The target is p51, a protein from Jamesmcgillvirus, and the sequence used here may be just one domain of it. The site of interest mixes helices, strands and loops, with aromatic side chains set among charged ones.

Target sequence: MANIENVKLAIQVMERATNLDMRSWQADSRNAYLAPPIMALSIDDLHACGNTACFAGYLAISGIPGWSISAFQKPKYKEHLNESAVKNFLEISNDLAYALVYGEYTIGDWDTFYPVPFSKITPDHVIEKLNLILTGELQ

The starting design is an 80-residue minibinder: QRPPTRKQQLLYAEIKALVAVILGMDVEEMSGLSLSDVLDKVEASSVKPTAIQLAFLAEIEQEVDDDPELNAIIDAVRRL

Folding the sequences together gives this model.
Amino acid sequence: MANIENVKLAIQVMERATNLDMRSWQADSRNAYLAPPIMALSIDDLHACGNTACFAGYLAISGIPGWSISAFQKPKYKEHLNESAVKNFLEISNDLAYALVYGEYTIGDWDTFYPVPFSKITPDHVIEKLNLILTGELQ
Amino acid sequence: QRPPTRKQQLLYAEIKALVAVILGMDVEEMSGLSLSDVLDKVEASSVKPTAIQLAFLAEIEQEVDDDPELNAIIDAVRRL
């Protein structure tokens, strides 16, 4: 049921995601929870300015058709925002999209989806989950 | 009383940043306040939000799931 081509694209984006920080859509180095004054609009610009981005934030500036930053600095895929953007891009369940983005299986769950604290999630942690989607082990 | 979800933490940061901009207050100072203190700041103000700020508030509101404190702040901003 997942969009295999789009999951592979997401893996390629994470392979480049040297400034991953899952705590916000995009941030500068001074506050991981606040949007930077000027959003980077490409992965190269993000890395050049030292900003960080989460999984959805990297997709939003990846250049993949349909992805953008909303007027209010949220990751957007077509008309969908935030975890709904990830859901619609990968064509996965609500719960899986929520878990990928927030590290929780459902609203109110704790740190159980990734094997590390939320602030320590790396691109390899996300890639491991995306590979399980490719094999059909996660749905 | 349970801790906020990660989505709630993001929404709290977004609403505090928006309120700080509306009220002309320091964003980092606002980020350190409780939601109750943020509500008090909004209720004490007469500054009107712009149409763009209200549109951003509406985007935040779309993501809220059964959070009375956050809804109270949203409603208070709409009353300005």

Two binder helices make most of the contact. Helix 1 lies against the target's W25, E83, Y98 and Y102, while helix 4 covers the target's F72 and L81. A script picks the swaps, all in the binder, and each mutant is built from the best design so far. Every structure and binding outcome here comes from computation, and none has been measured.

## Mutant 1: positions 6 and 60

For R6->K with I60->L, the predicted change in binding is probably a decrease. In helix 1, R6 rests against the target's Y102 and F118, makes a backbone hydrogen bond to its E104 and forms a salt bridge with its D111. I60 only grazes target K74. The mutant has no reliable pose. Lysine keeps the charge but lacks arginine's flat guanidinium group, which may matter beside aromatic rings, though either swap could be responsible.

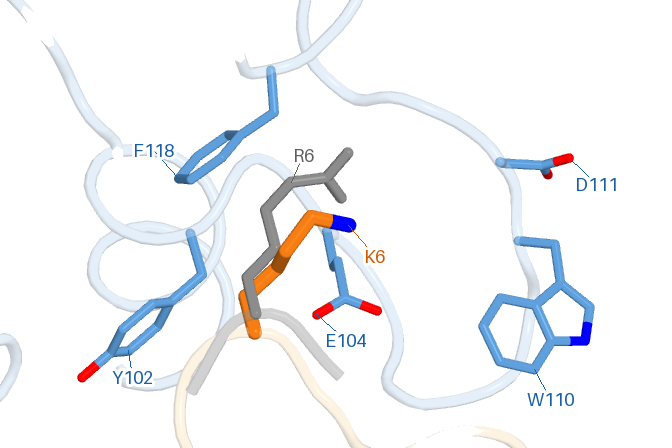
R6->K beside target Y102, E104, D111 and F118, with the old side chain gray, the new one orange and the target's residues blue. Throughout, dashed lines are the polar contacts of just the one model drawn; the text goes by what most predictions agree on, which may be fewer bonds.

## Mutant 2: positions 5 and 56

The T5->Q, F56->H mutant is expected to bind more strongly than the starting design. Position 5, in helix 1, trades packing on target I107 for a light touch on target E104. In helix 4, histidine sits against target F72 as phenylalanine did, offering a smaller, more polar ring. Nearby, the binder's E59 gains a salt bridge with target K74, which may contribute. Neither swap can take sole credit, and both carry forward.

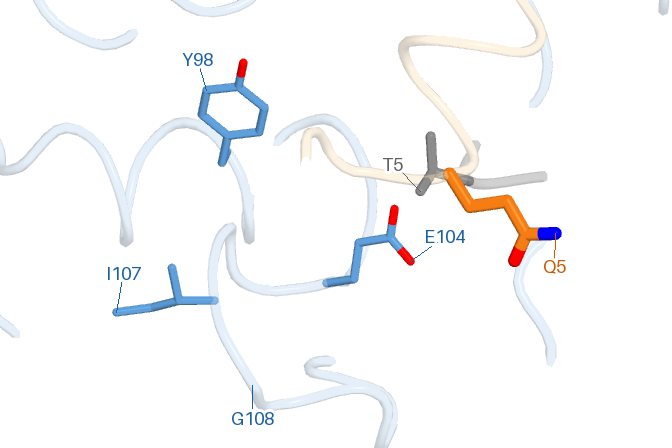
T5->Q with target Y98, E104 and I107.

## Mutant 3: positions 4 and 7

The P4->R, K7->I mutant is dropped, with far weaker predicted binding. P4 is a loop residue without a steady contact. K7, in helix 1, lays its long chain against the target's Y98 and Y102 and pairs its charge with target E83. Isoleucine cannot make that salt bridge, a plausible reason why the model no longer places the binder with confidence.

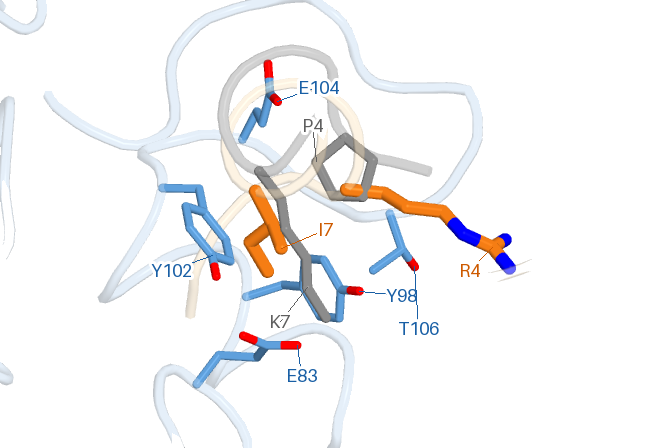
K7->I and P4->R, laid onto the earlier pose, with target E83, Y98 and Y102.

## Mutant 4: positions 4 and 56

P4->A with H56->E brings a large decrease in predicted binding, and no clear pose emerges. H56 presents a ring to target F72, whereas glutamate offers a negative charge that suits an aromatic face poorly. That is the likelier cause, although removing proline could also loosen the start of helix 1.

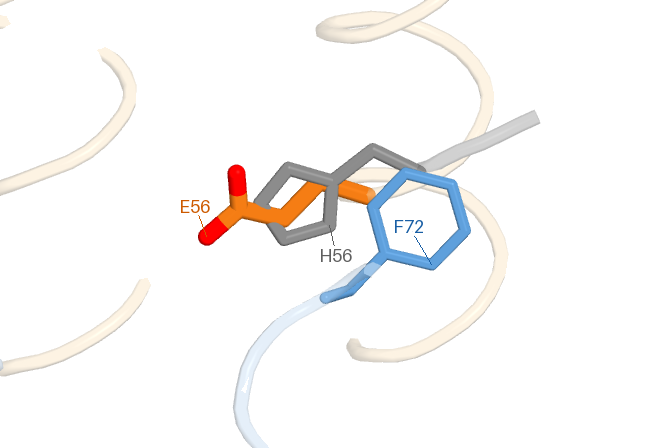
H56->E next to target F72.

## Mutant 5: positions 56 and 63

With H56->R and E63->Q, binding is expected to be much weaker than in the best design so far. E63, in helix 4, hydrogen-bonds to target N82 but sits close to the like-charged target E83. Glutamine should ease that repulsion, yet the pose becomes uncertain. Replacing the compact ring against target F72 with a long, charged arginine may outweigh any relief.

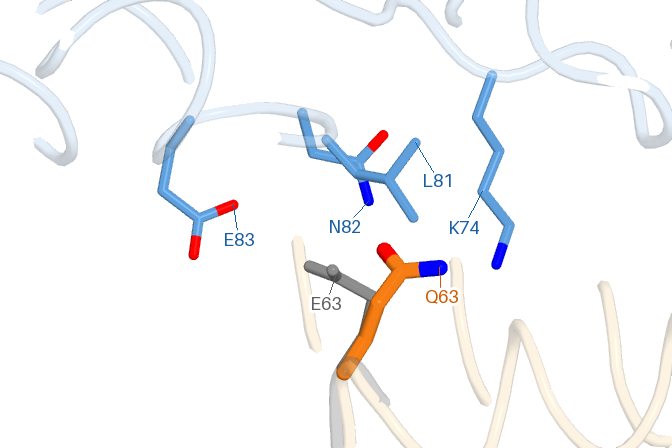
E63->Q, laid onto the earlier pose, with target K74, L81, N82 and E83.

## Mutant 6: positions 14 and 56

The E14->A, H56->E mutant is set aside, as it is modelled to bind far worse. Alanine cannot keep the salt bridge from E14, in helix 1, to target K74, and glutamate again replaces the ring at target F72. With both helices altered and no dependable pose, the two effects cannot be separated.

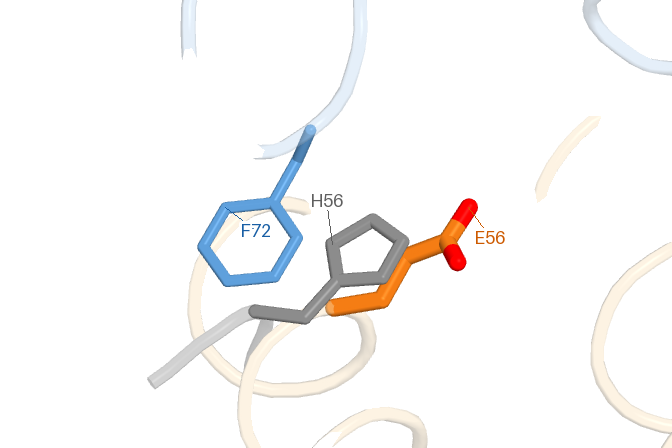
H56->E and the target's F72.

## Mutant 7: positions 2 and 14

For R2->K with E14->K, predicted binding falls steeply. R2 lies in a loop with no lasting target contact, and lysine preserves its charge. The swap at 14 is more drastic, putting a positive charge where glutamate paired with target K74. Turning attraction into repulsion could explain why the binder finds no settled position.

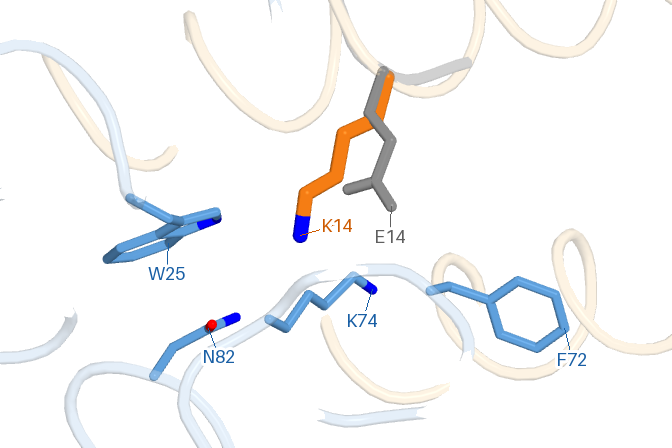
E14->K, laid onto the earlier pose, with target W25, F72 and K74.

## Mutant 8: positions 7 and 59

The K7->E, E59->T mutant is expected to bind much more weakly than the best design so far, and its pose is unresolved. Glutamate at 7 would face the target's acidic E83. In helix 4, E59 lies along the target's F72, K74 and L81 and pairs with that lysine, a job for which threonine lacks both reach and charge. Losing either salt bridge could be enough.

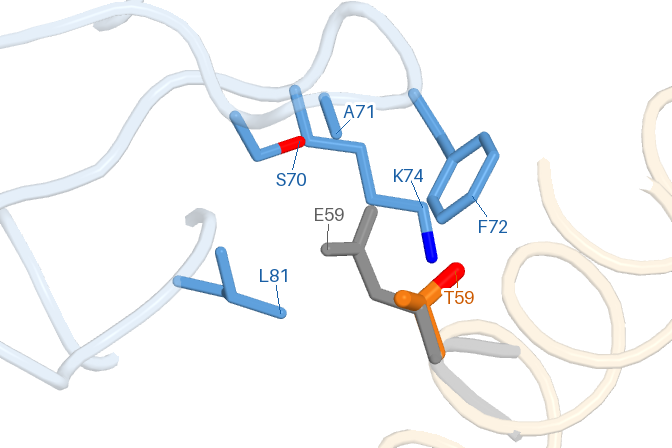
E59->T, laid onto the earlier pose, with target F72, K74 and L81.

## Mutant 9: positions 6 and 63

R6->V with E63->Y is rejected, with far poorer predicted binding and no trustworthy pose. At this stage R6 packs against the target's Y102 and F118 and forms its salt bridge with target E104. Valine is probably too short for that packing and has no charge. Tyrosine at 63 also adds bulk where glutamate bonded to target N82.

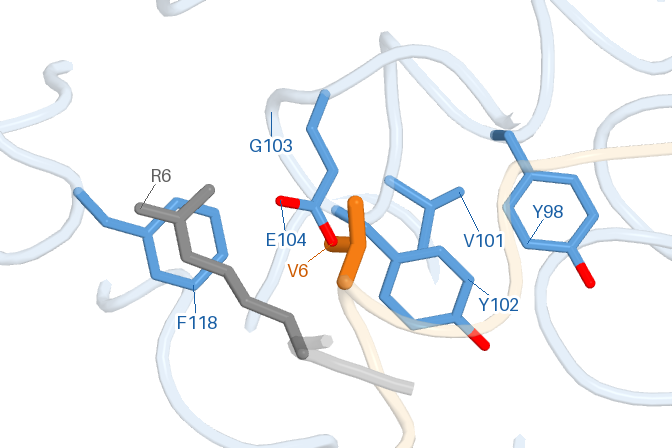
R6->V, laid onto the earlier pose, with target Y102, E104 and F118.

## Mutant 10: positions 56 and 63

The computed effect of H56->V with E63->N is a large loss of binding. Asparagine removes the negative charge near target E83, but valine leaves no ring to meet target F72, and the binder cannot be placed reliably. As in mutant 5, the swap at 56 may be masking the effect of neutralizing 63.

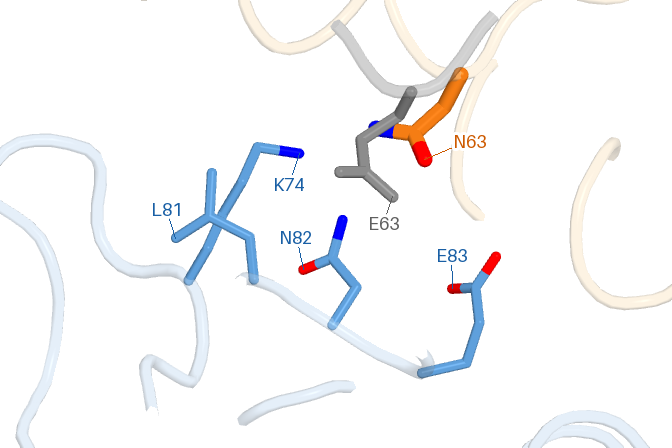
E63->N among target K74, L81, N82 and E83.

## Mutant 11: positions 2 and 14

The R2->K, E14->L mutant is expected to bind far less well than the best design so far, again without a convincing pose. Leucine suits a helix but cannot pair with target K74. Alanine, lysine and leucine at 14 all accompany large losses, which suggests that the acid matters, though each comes with a second swap.

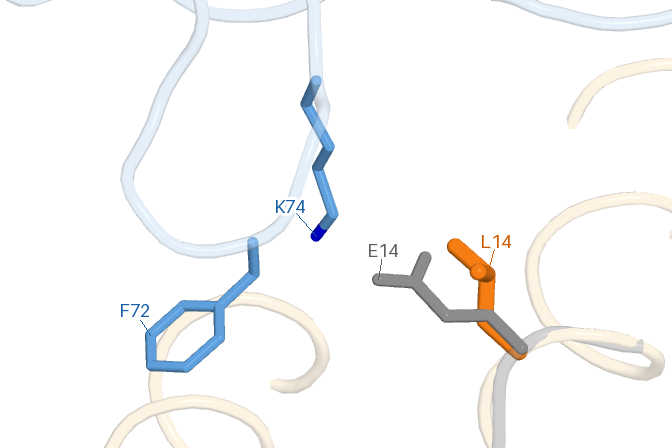
E14->L, laid onto the earlier pose, with target F72 and K74.

## Mutant 12: positions 6 and 56

The R6->F, H56->F mutant is discarded, since it is predicted to bind much worse. No firm pose remains. The starting design docks with F56 against target F72, so suspicion falls mainly on position 6. Phenylalanine might suit the target's Y102 and F118, but it offers nothing polar to the neighboring target E104.

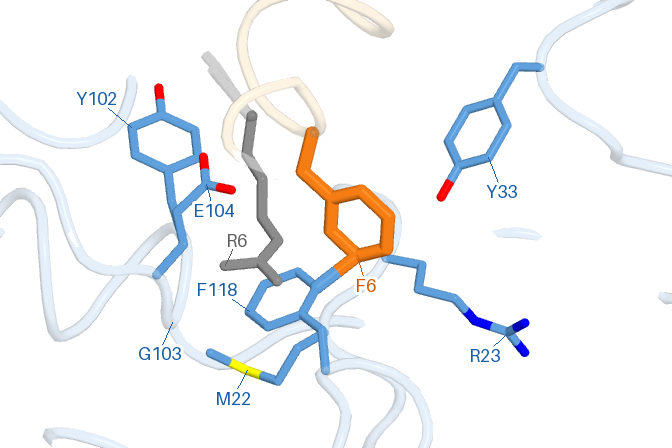
R6->F with target Y102, E104 and F118.

## Mutant 13: positions 6 and 65

For R6->H with D65->S, the predicted change in binding is an increase. Histidine gives up the salt bridge with target E104 but packs against it, hydrogen-bonds to it and retains the backbone bond. It also stays against the target's Y102 and F118 and adds a hydrogen bond to the Y102 backbone. A flat group with polar nitrogens seems to suit this spot. Loop position 65 has no steady contact before or after, though losing its charge could contribute. Both swaps are kept.

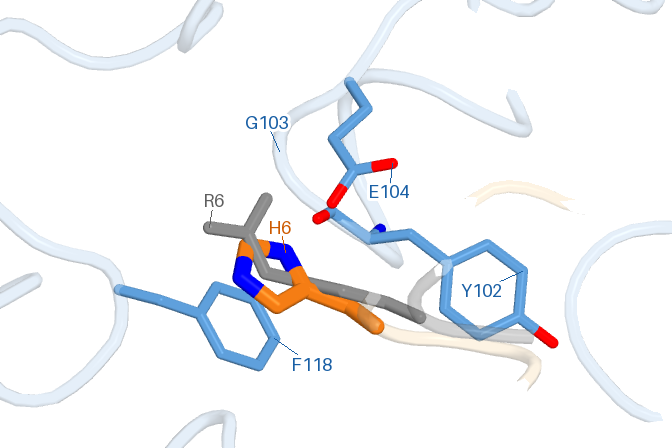
R6->H beside target Y102, G103, E104 and F118.

## Mutant 14: positions 1 and 63

With Q1->Y and E63->Y, binding is expected to be far weaker than in the new best design. Q1, at the chain's tip, has no regular partner on the target. Tyrosine at 63 once more coincides with an uncertain pose, so it may be too bulky for the space by the target's N82 and E83.

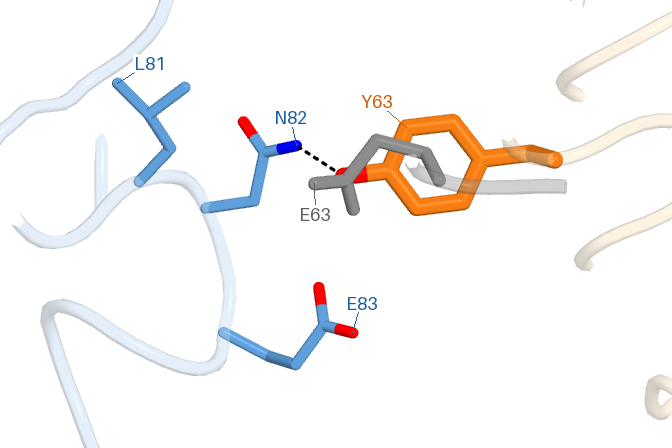
E63->Y with target L81, N82 and E83.

## Mutant 15: positions 5 and 56

The Q5->T, H56->Y mutant is dropped, with much weaker modelled binding, although it still docks. Q5 by now rests on target E104, while the shorter threonine only brushes the target's Y98 and E104. Tyrosine keeps the contact with target F72. The result echoes mutant 2 in reverse, but these modest contact changes do not explain its size.

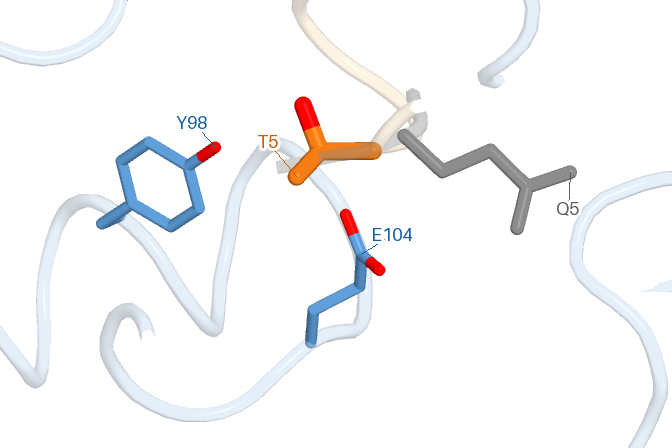
Q5->T near target Y98 and E104.

## Mutant 16: positions 7 and 63

K7->R with E63->D produces a large decrease in predicted binding. Arginine keeps lysine's salt bridge to target E83 and its packing on the target's Y98 and Y102. Aspartate gives up the hydrogen bond to target N82, but it no longer sits close to target E83 and gains a salt bridge with target K74. The contacts do not account for the loss, a reminder that conservative swaps can be costly.

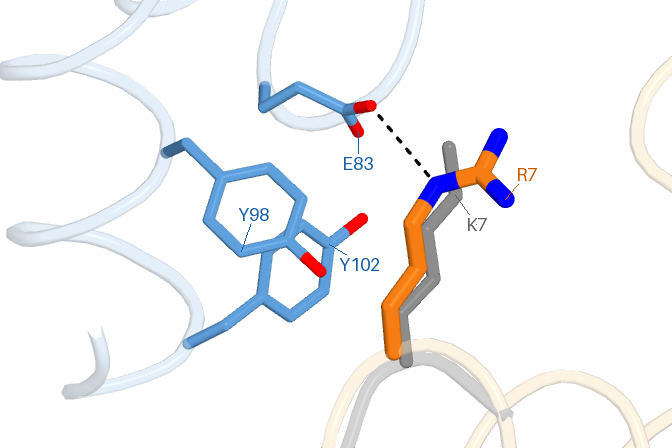
K7->R with target E83, Y98 and Y102.

## Mutant 17: positions 2 and 27

The R2->I, V27->Y mutant is expected to bind much more weakly than the best design so far. R2 now leans on target W110, and V27, in helix 2, just skims target Y33. Isoleucine may be a poorer partner for the tryptophan ring, or tyrosine may crowd the edge of the interface. Without a credible pose, both remain guesses.

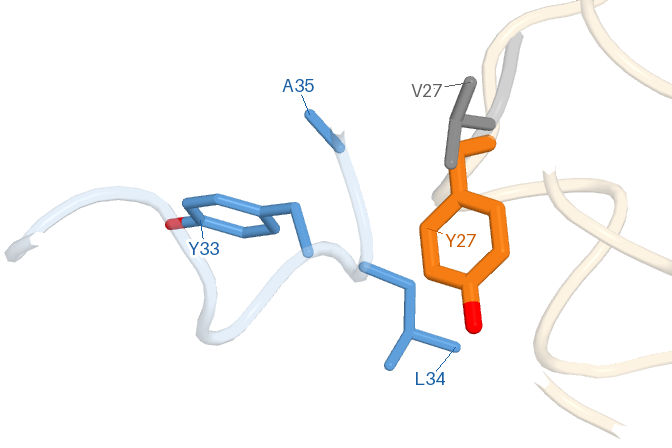
V27->Y, laid onto the earlier pose, with target Y33, L34 and A35.

## Mutant 18: positions 6 and 63

The H6->R, E63->T mutant is a keeper, predicted to bind far better. Arginine retains the packing on the target's Y102 and F118 and the backbone bonds involving its Y102 and E104, and it reaches target D111 for a salt bridge. Threonine gives up the bond to target N82, removes the repulsion with target E83 and nestles against the target's K74 and L81.

Elsewhere, the binder's K7 gains a hydrogen bond to target Y98, and its E59 gains bonds to target S70 and the F72 backbone. A small, neutral residue at 63 may let both helices seat better, though the two swaps share the result.

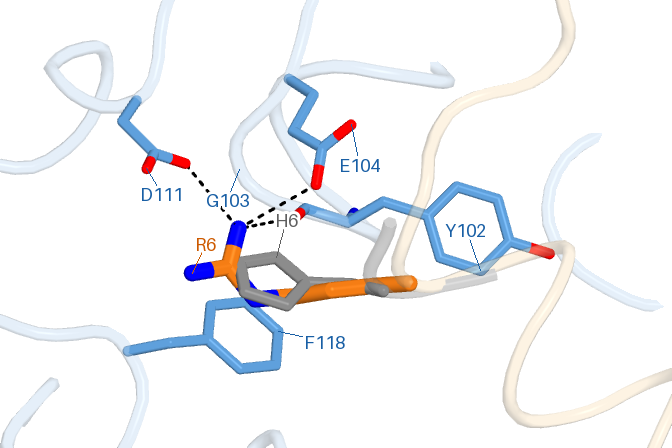
H6->R with target Y102, E104, D111 and F118.

## What this target wants

Mutant 18 is the best design overall, with a confidently modelled interface and far better predicted binding than the start. It carries T5->Q, F56->H, E63->T and D65->S, with arginine back at 6.

Final sequence: QRPPQRKQQLLYAEIKALVAVILGMDVEEMSGLSLSDVLDKVEASSVKPTAIQLAHLAEIEQTVSDDPELNAIIDAVRRL

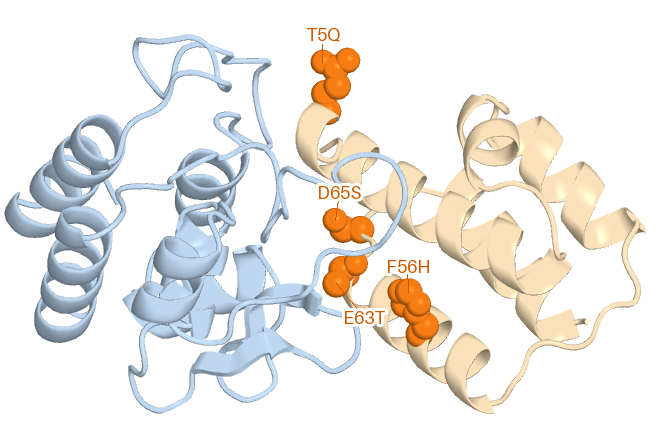
The final complex, with the target pale blue, the binder pale orange and side chains that differ from the start as orange spheres.

Because every mutant changes two residues, the preferences at single positions are inferences. On helix 1, the predictions favor a flat, nitrogen-bearing side chain at 6, arginine or histidine, against the target's Y102, E104 and F118. They favor lysine at 7 for the target's E83, Y98 and Y102, and glutamate at 14 for its K74. Q5 makes a backbone bond to target E104, and the untested L10 packs on the target's W25 and Y102.

On helix 4, they favor histidine at 56, joining I52 and A55 around target F72, along with glutamate at 59 for the target's S70 and K74. Position 63 does best with small, neutral threonine against the target's K74 and L81. Just beyond it, S65 hydrogen-bonds to target Y98 in the final model.

The predictions argue against purely hydrophobic side chains at 6, losing the charges at 7, 14 or 59, giving up the ring at 56, and placing tyrosine or an acid at 63.